Scientist: An arginine stands in the middle of a helical site on ribosomal protein uL29 from Nitrososphaerota, and a nanobody is modelled against it.

The target is: MVREVRELREKSVDELRAELDTARIELRNLIIKLSMAGQGENTASIRNLKRRIARISTILKEKELEKK

The starting nanobody is: QVQLQESGGGLVQAGGSLRLSCAVSGSTFNIDFMDWYRQAPGKQRELVASLISSGRTYYADSVKGRFTITRDNAKNTVYLQMNSLKPEDTAVYYCHALKRSGSSYYNYINYWGQGTQVTVSS

Computed backbone of the complex, before any changes:
Amino acid sequence: MVREVRELREKSVDELRAELDTARIELRNLIIKLSMAGQGENTASIRNLKRRIARISTILKEKELEKK
Amino acid sequence: QVQLQESGGGLVQAGGSLRLSCAVSGSTFNIDFMDWYRQAPGKQRELVASLISSGRTYYADSVKGRFTITRDNAKNTVYLQMNSLKPEDTAVYYCHALKRSGSSYYNYINYWGQGTQVTVSS
Repeated sequence: MVREVRELREKSVDELRAELDTARIELRNLIIKLSMAGQGENTASIRNLKRRIARISTILKEKELEKK
Repeated sequence: QVQLQESGGGLVQAGGSLRLSCAVSGSTFNIDFMDWYRQAPGKQRELVASLISSGRTYYADSVKGRFTITRDNAKNTVYLQMNSLKPEDTAVYYCHALKRSGSSYYNYINYWGQGTQVTVSS
């Protein structure tokens, strides 16, 4: 957690935006598979993606505020 | 609650155009994705176009350049403009929304419309 946040803070805004887009698309795809199949999905993967999206979003907002 | 209702499907000749509409009723707050999916007989439902809340759009390679997803906020309606239609585009088209529950990124709710049939004849 602390190490992941530190590594994310070292990344550029462009790198963070790309990772955010990728993670959001992956999360949407996993959620759809779960809703259609009913089960067989890895709920830990969904939880980890949700957590990662939240961290990237927070750090990206902080970096955008620093540029102002 | 969110409800989605598709319209605009029908029969069209190859090379023709259709515009699908998805009327959105209920609370649209925290909708992260508005999407169009399609499902042909005997195939899995596949993503066609996506409008992310950031304003970015995504299209499946098979429809890129031919289909356009847009939103009219005043009408709470999402559109799929389909041009240069091919027989391979024949499918039931579904509107989909992914909404966050509250402000948390941890709780998502799927909303699906009933689907509208698009048939493209050669």

With each chain numbered sequentially, what surrounds that arginine?

Colleague: It is target R28, met by binder F33, D35, L47, S50 and L98. Nearby, binder Y37, H96 and W112 cover target I32. Every structure and binding change here is a model's assessment of the interface, computed rather than measured.

Scientist: One step pairs F33H in CDR1 with I52L in CDR2. F33 rests against target R24 and R28, while I52 grazes R24. Does the pair improve affinity?

Colleague: No, predicted affinity is poorer, so the starting design remains the current lead. The model cannot place the variant reliably, and either substitution could be responsible.

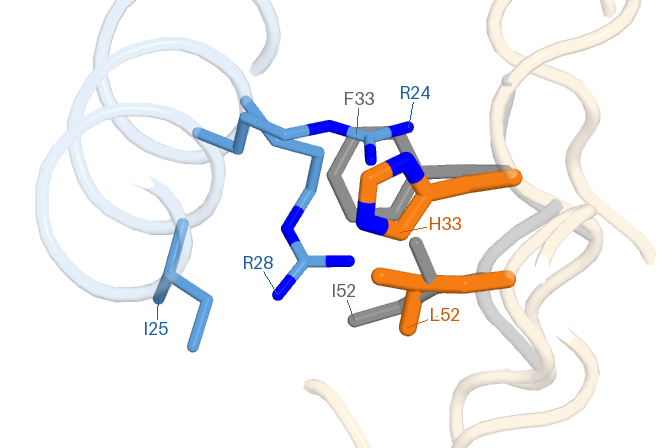
F33H and I52L overlaid on the earlier pose near target R24, I25 and R28, with old side chains gray, new ones orange and target residues blue. In every panel, a dashed line is a polar contact in that particular model; the discussion ignores those that don't recur across predictions.

Scientist: Binder S50, in CDR2, hydrogen-bonds to target R28. Should S50A go into affinity maturation?

Colleague: No, it seems to undermine predicted binding. No dependable pose emerges. Alanine lacks the hydroxyl that probably helps hold the arginine.

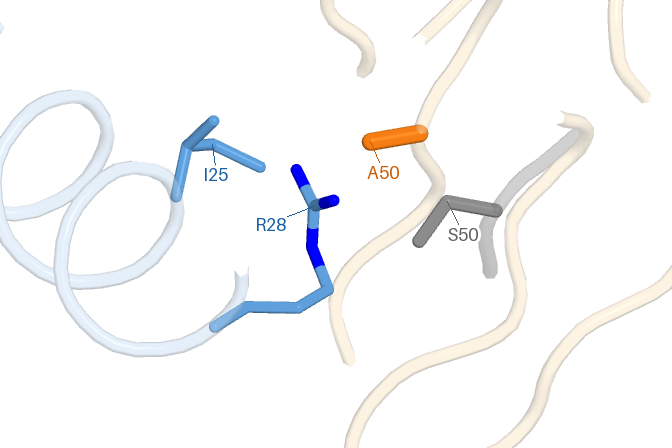
S50A beside target I25 and R28.

Scientist: F33P replaces the ring lying against target R24 and R28. True or false: it binds less tightly than the current lead.

Colleague: True, in the prediction. Its placement is uncertain. Proline offers no aromatic face and may also distort CDR1.

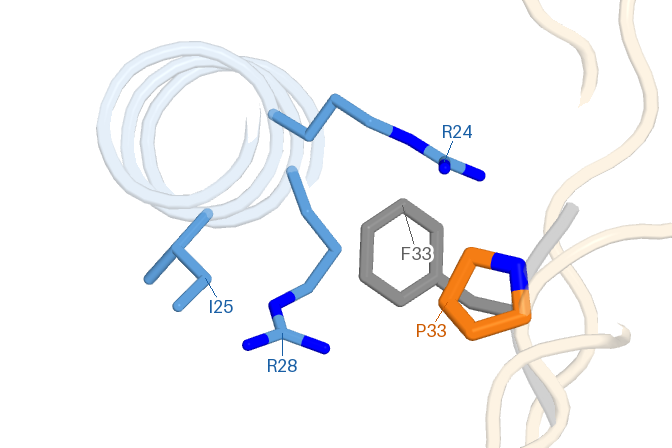
F33P on the earlier pose, with target R24, I25 and R28.

Scientist: Does I52L alone, at that glancing contact with target R24, improve affinity?

Colleague: Yes, predicted affinity is better, and this becomes the current lead. L52 packs against target D21 and I25, while binder Y58 gains I25 and binder D32 gains packing and a backbone hydrogen bond with R24. Leucine branches farther from the backbone, which may fit the helix better. That also implicates F33H in the earlier pair.

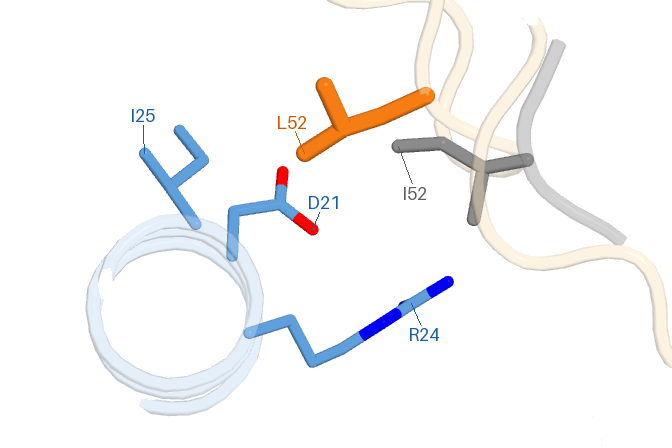
I52L with target D21, R24 and I25.

Scientist: In CDR3, Y108 lies against target L27 and I31. Should Y108N go forward?

Colleague: It's optional; predicted binding seems unaffected, and the lead keeps tyrosine. N108 retains I31 but leaves L27, and binder Y105 loses a hydrogen bond to target S57. The large ring appears dispensable.

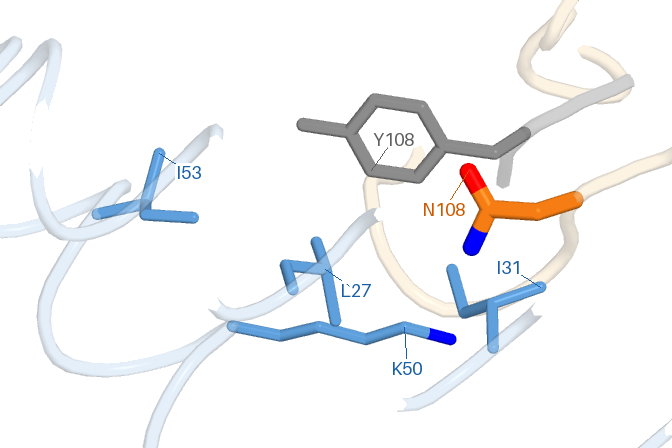
Y108N with target L27, I31, K50 and I53.

Scientist: Y108H changes that same contact with L27 and I31. True or false: it binds less tightly.

Colleague: False; it is predicted to bind far more tightly and becomes the current lead. H108 keeps I31 and reaches target E41, in a loop, with packing and both backbone and side-chain hydrogen bonds. Binder Y58 also gains packing and a hydrogen bond with target D21, although binder D32, R45 and L52 lose some packing. Histidine's compact polar ring probably suits a spot between a hydrophobic residue and a carboxylate.

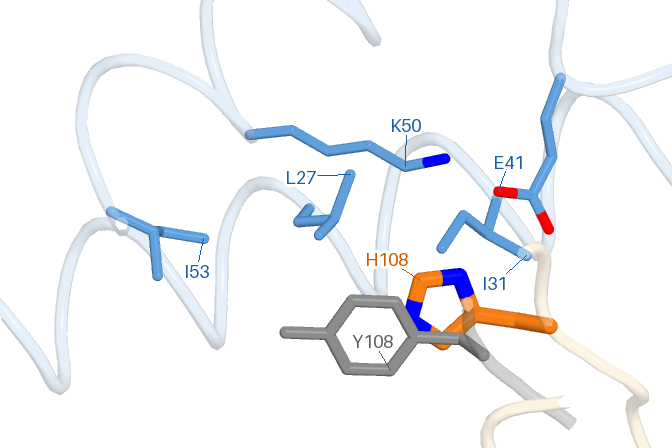
Y108H with target L27, I31, E41, K50 and I53.

Scientist: D35, in CDR1, forms a salt bridge with target R28. Does D35G improve affinity?

Colleague: No, predicted affinity is far poorer. The model finds no convincing arrangement, presumably because glycine strips the arginine of its countercharge.

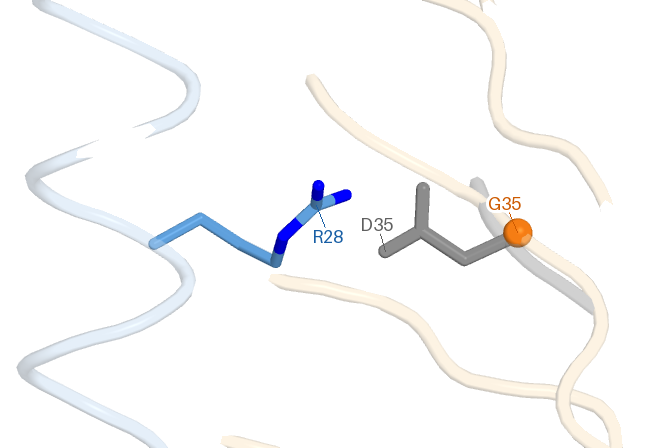
D35G on the earlier pose, facing target R28.

Scientist: Binder D32 now has no steady contact, and L52 sits against target D21. Should D32K with L52S go forward?

Colleague: No, the pair seems to undermine predicted binding severely. The pose is unresolved. Lysine might repel target R24, and serine offers less packing surface, but their effects can't be separated.

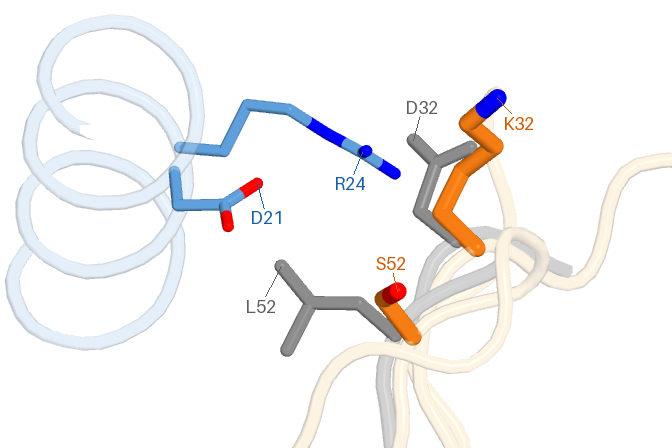
L52S and D32K on the earlier pose, near target D21 and R24.

Scientist: In the current lead, F33 covers target R24, I25 and R28. True or false: F33T binds less tightly.

Colleague: True, far less tightly by prediction. It has no trustworthy pose. Threonine is probably too short to span those residues.

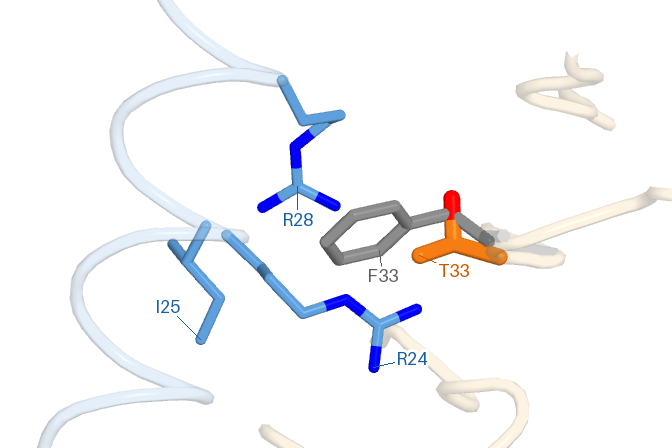
F33T on the earlier pose, with target R24, I25 and R28.

Scientist: This step combines D32E, at the position lacking steady contact, with R56N in CDR2, where R56 forms a salt bridge with target D21. Does affinity improve?

Colleague: Yes, predicted affinity is better, and both enter the current lead. E32 makes a backbone hydrogen bond to target R24, and N56 hydrogen-bonds to D21. Shedding positive charge near an arginine-rich helix may help, but neither substitution can be credited alone.

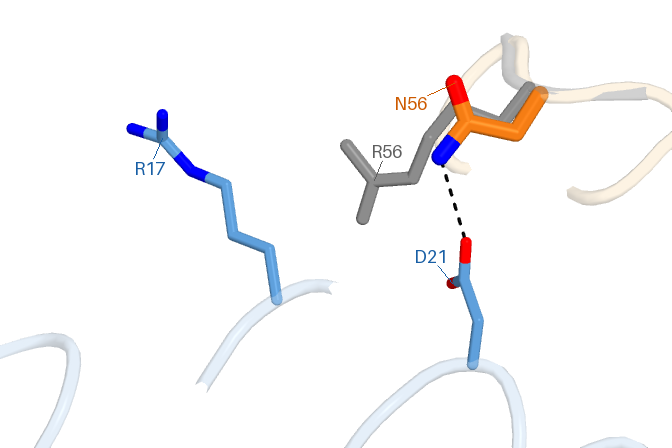
R56N with target R17 and D21.

Scientist: Should L52F, replacing the leucine against target D21, go forward?

Colleague: No, it seems to undermine predicted binding badly. The variant can't be positioned with confidence. A rigid ring may crowd a space that suits leucine.

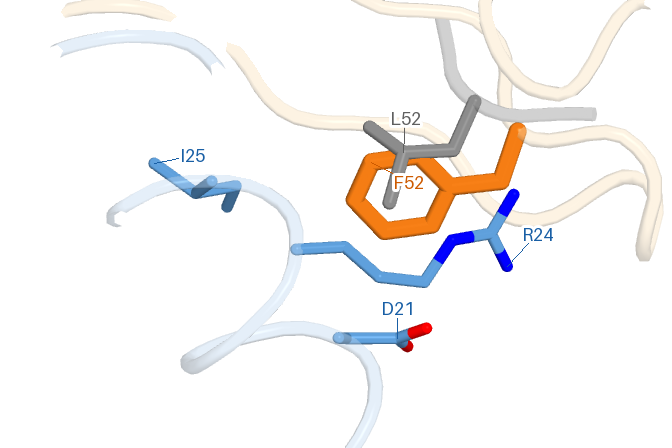
L52F with target D21, R24 and I25.

Scientist: F33D puts an acid where the ring meets target R24, I25 and R28. True or false: it binds less tightly.

Colleague: True; modelled binding is far weaker. No clear pose results. Even between arginines, negative charge apparently cannot replace the ring's broad surface.

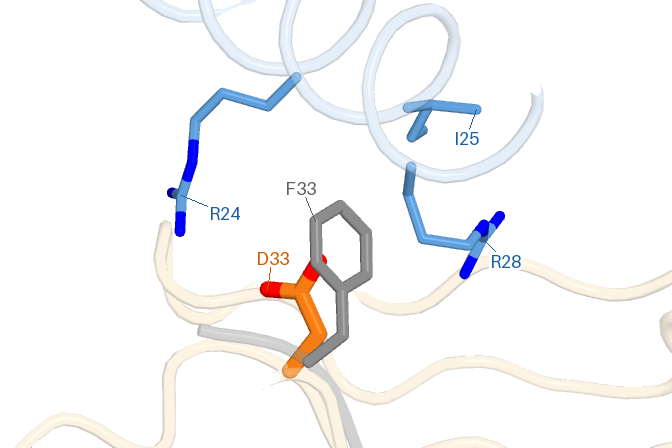
F33D on the earlier pose, with target R24, I25 and R28.

Scientist: N107, in CDR3, leans on target E41 and hydrogen-bonds to target K50. Does N107R improve affinity?

Colleague: No, predicted affinity is about equal, so asparagine stays. R107 only brushes both residues, suggesting that those contacts contribute little.

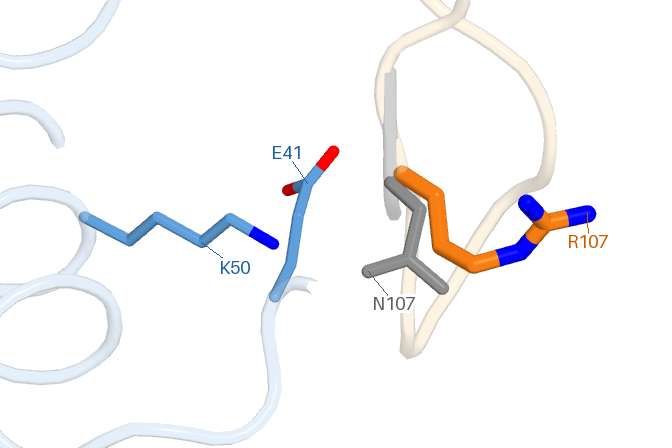
N107R with target E41 and K50.

Scientist: Should F33Y with N110T go forward? F33 spans target R24, I25 and R28, while N110 in CDR3 skims target I31, I32 and S35.

Colleague: No, together they seem to undermine predicted binding greatly. The placement is unreliable. Tyrosine's hydroxyl may not fit, but N110T could equally contribute.

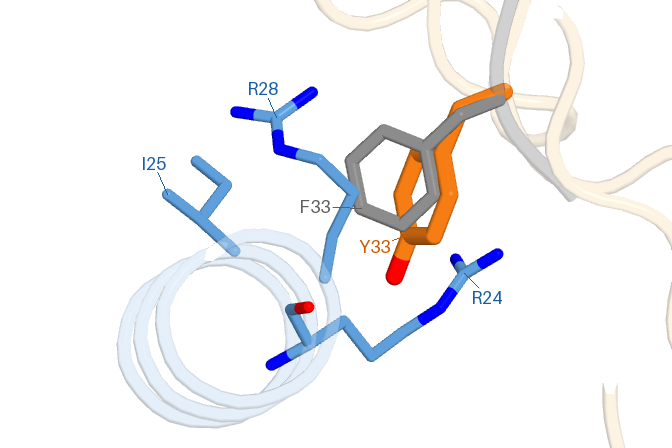
F33Y on the earlier pose, with target R24, I25 and R28.

Scientist: N107Q lengthens the amide that touches target E41 and K50. True or false: it binds less tightly.

Colleague: False; computed binding is roughly equal, and the lead is unchanged. Q107 keeps the E41 packing without the K50 hydrogen bond, so that bond again looks expendable.

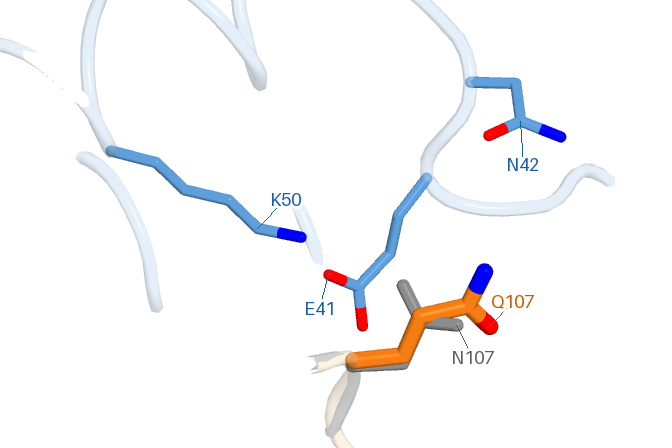
N107Q with target E41, N42 and K50.

Scientist: L98, in CDR3, nestles against target R28 and I31. Does L98D improve affinity?

Colleague: No, predicted affinity is far poorer. D98 gains a salt bridge with R28 but loses I31, and the pose shifts. Binder E32 swaps its backbone bond to R24 for a salt bridge, L47 leaves R28, and S53 loses its hydrogen bond to R24. New packing by binder R45 and Y105 doesn't compensate. Hydrophobic cover probably matters more here than another charge pair.

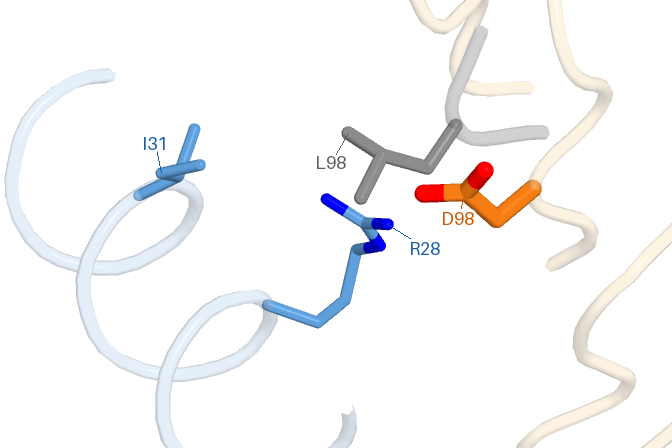
L98D with target R28 and I31.

Scientist: Should F33W, enlarging the ring over target R24, I25 and R28, go forward?

Colleague: No, it seems to undermine predicted binding heavily. The model settles on no firm pose. Tryptophan may be too bulky, so aromatic character alone appears insufficient.

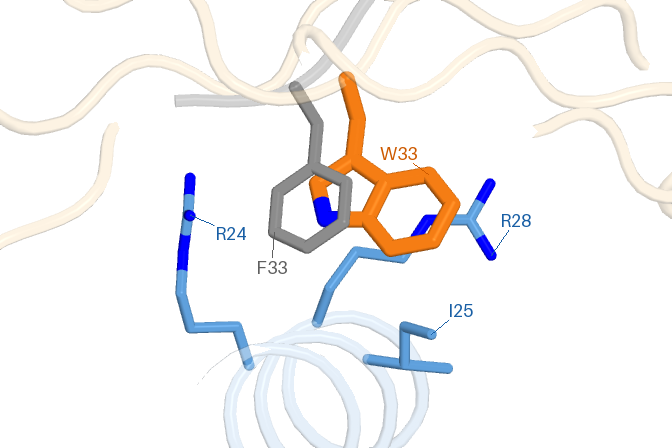
F33W on the earlier pose, with target R24, I25 and R28.

Scientist: S50L replaces the serine hydrogen-bonded to target R28. True or false: it binds less tightly.

Colleague: True, with a large predicted loss. Its position on the target is doubtful. Like alanine, leucine cannot make that bond, and it may also crowd the arginine.

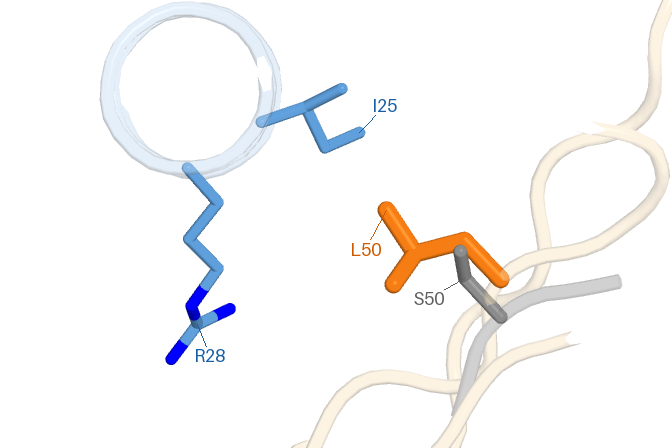
S50L beside target I25 and R28.

Scientist: Y58, in CDR2, hydrogen-bonds to target D21 and packs against D21 and I25. Does Y58Q improve affinity?

Colleague: No, predicted affinity is about equal, so tyrosine stays. Q58 keeps I25 and hydrogen-bonds to R28 instead of D21. Binder R45 regains target M36, while binder W112 loses target I32. These exchanges may simply balance.

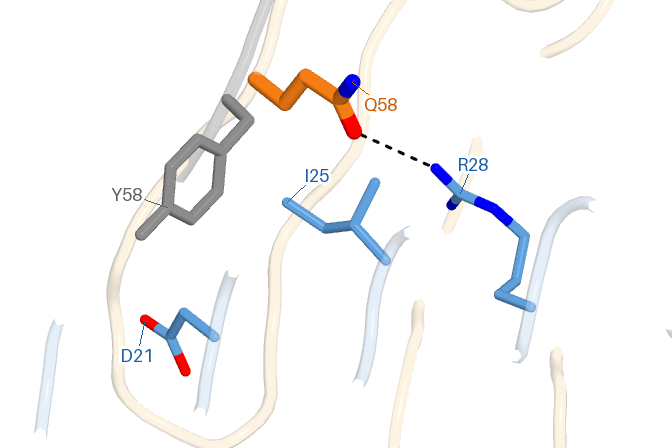
Y58Q with target D21, I25 and R28.

Scientist: Which design is best overall?

Colleague: The one carrying D32E, I52L, R56N and Y108H, with a confidently modelled interface and far better predicted binding than the start.

Its sequence is: QVQLQESGGGLVQAGGSLRLSCAVSGSTFNIEFMDWYRQAPGKQRELVASLLSSGNTYYADSVKGRFTITRDNAKNTVYLQMNSLKPEDTAVYYCHALKRSGSSYYNHINYWGQGTQVTVSS

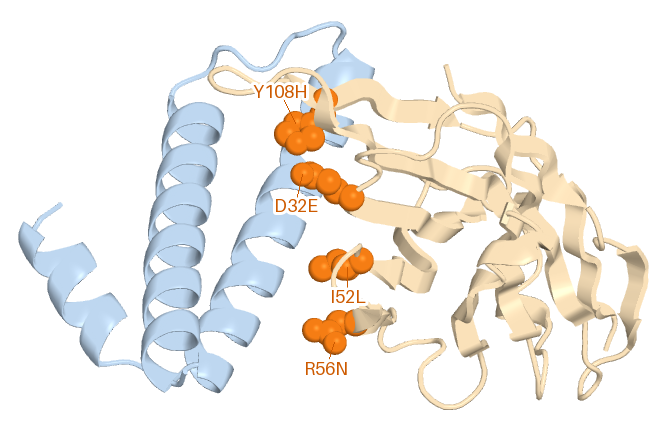
The final complex, with the target pale blue, the binder pale orange and side chains that differ from the start as orange spheres.

Scientist: So what does this target want from a binder?

Colleague: The predictions favor surrounding target R28 with an acid at binder 35, a small hydroxyl at 50, phenylalanine at 33 and leucine at 98. They prefer leucine at 52, against target D21, and histidine at 108, joining target I31 to E41. E32 and N56 are favored as a pair, while positions 58 and 107 tolerate the polar alternatives tried. Binder Y37, H96 and W112 cover target I32, though their importance is untested. The predictions argue against removing the arginine's polar partners, adding bulk at 33, 50 or 52, and trading the packing at 33 or 98 for charge.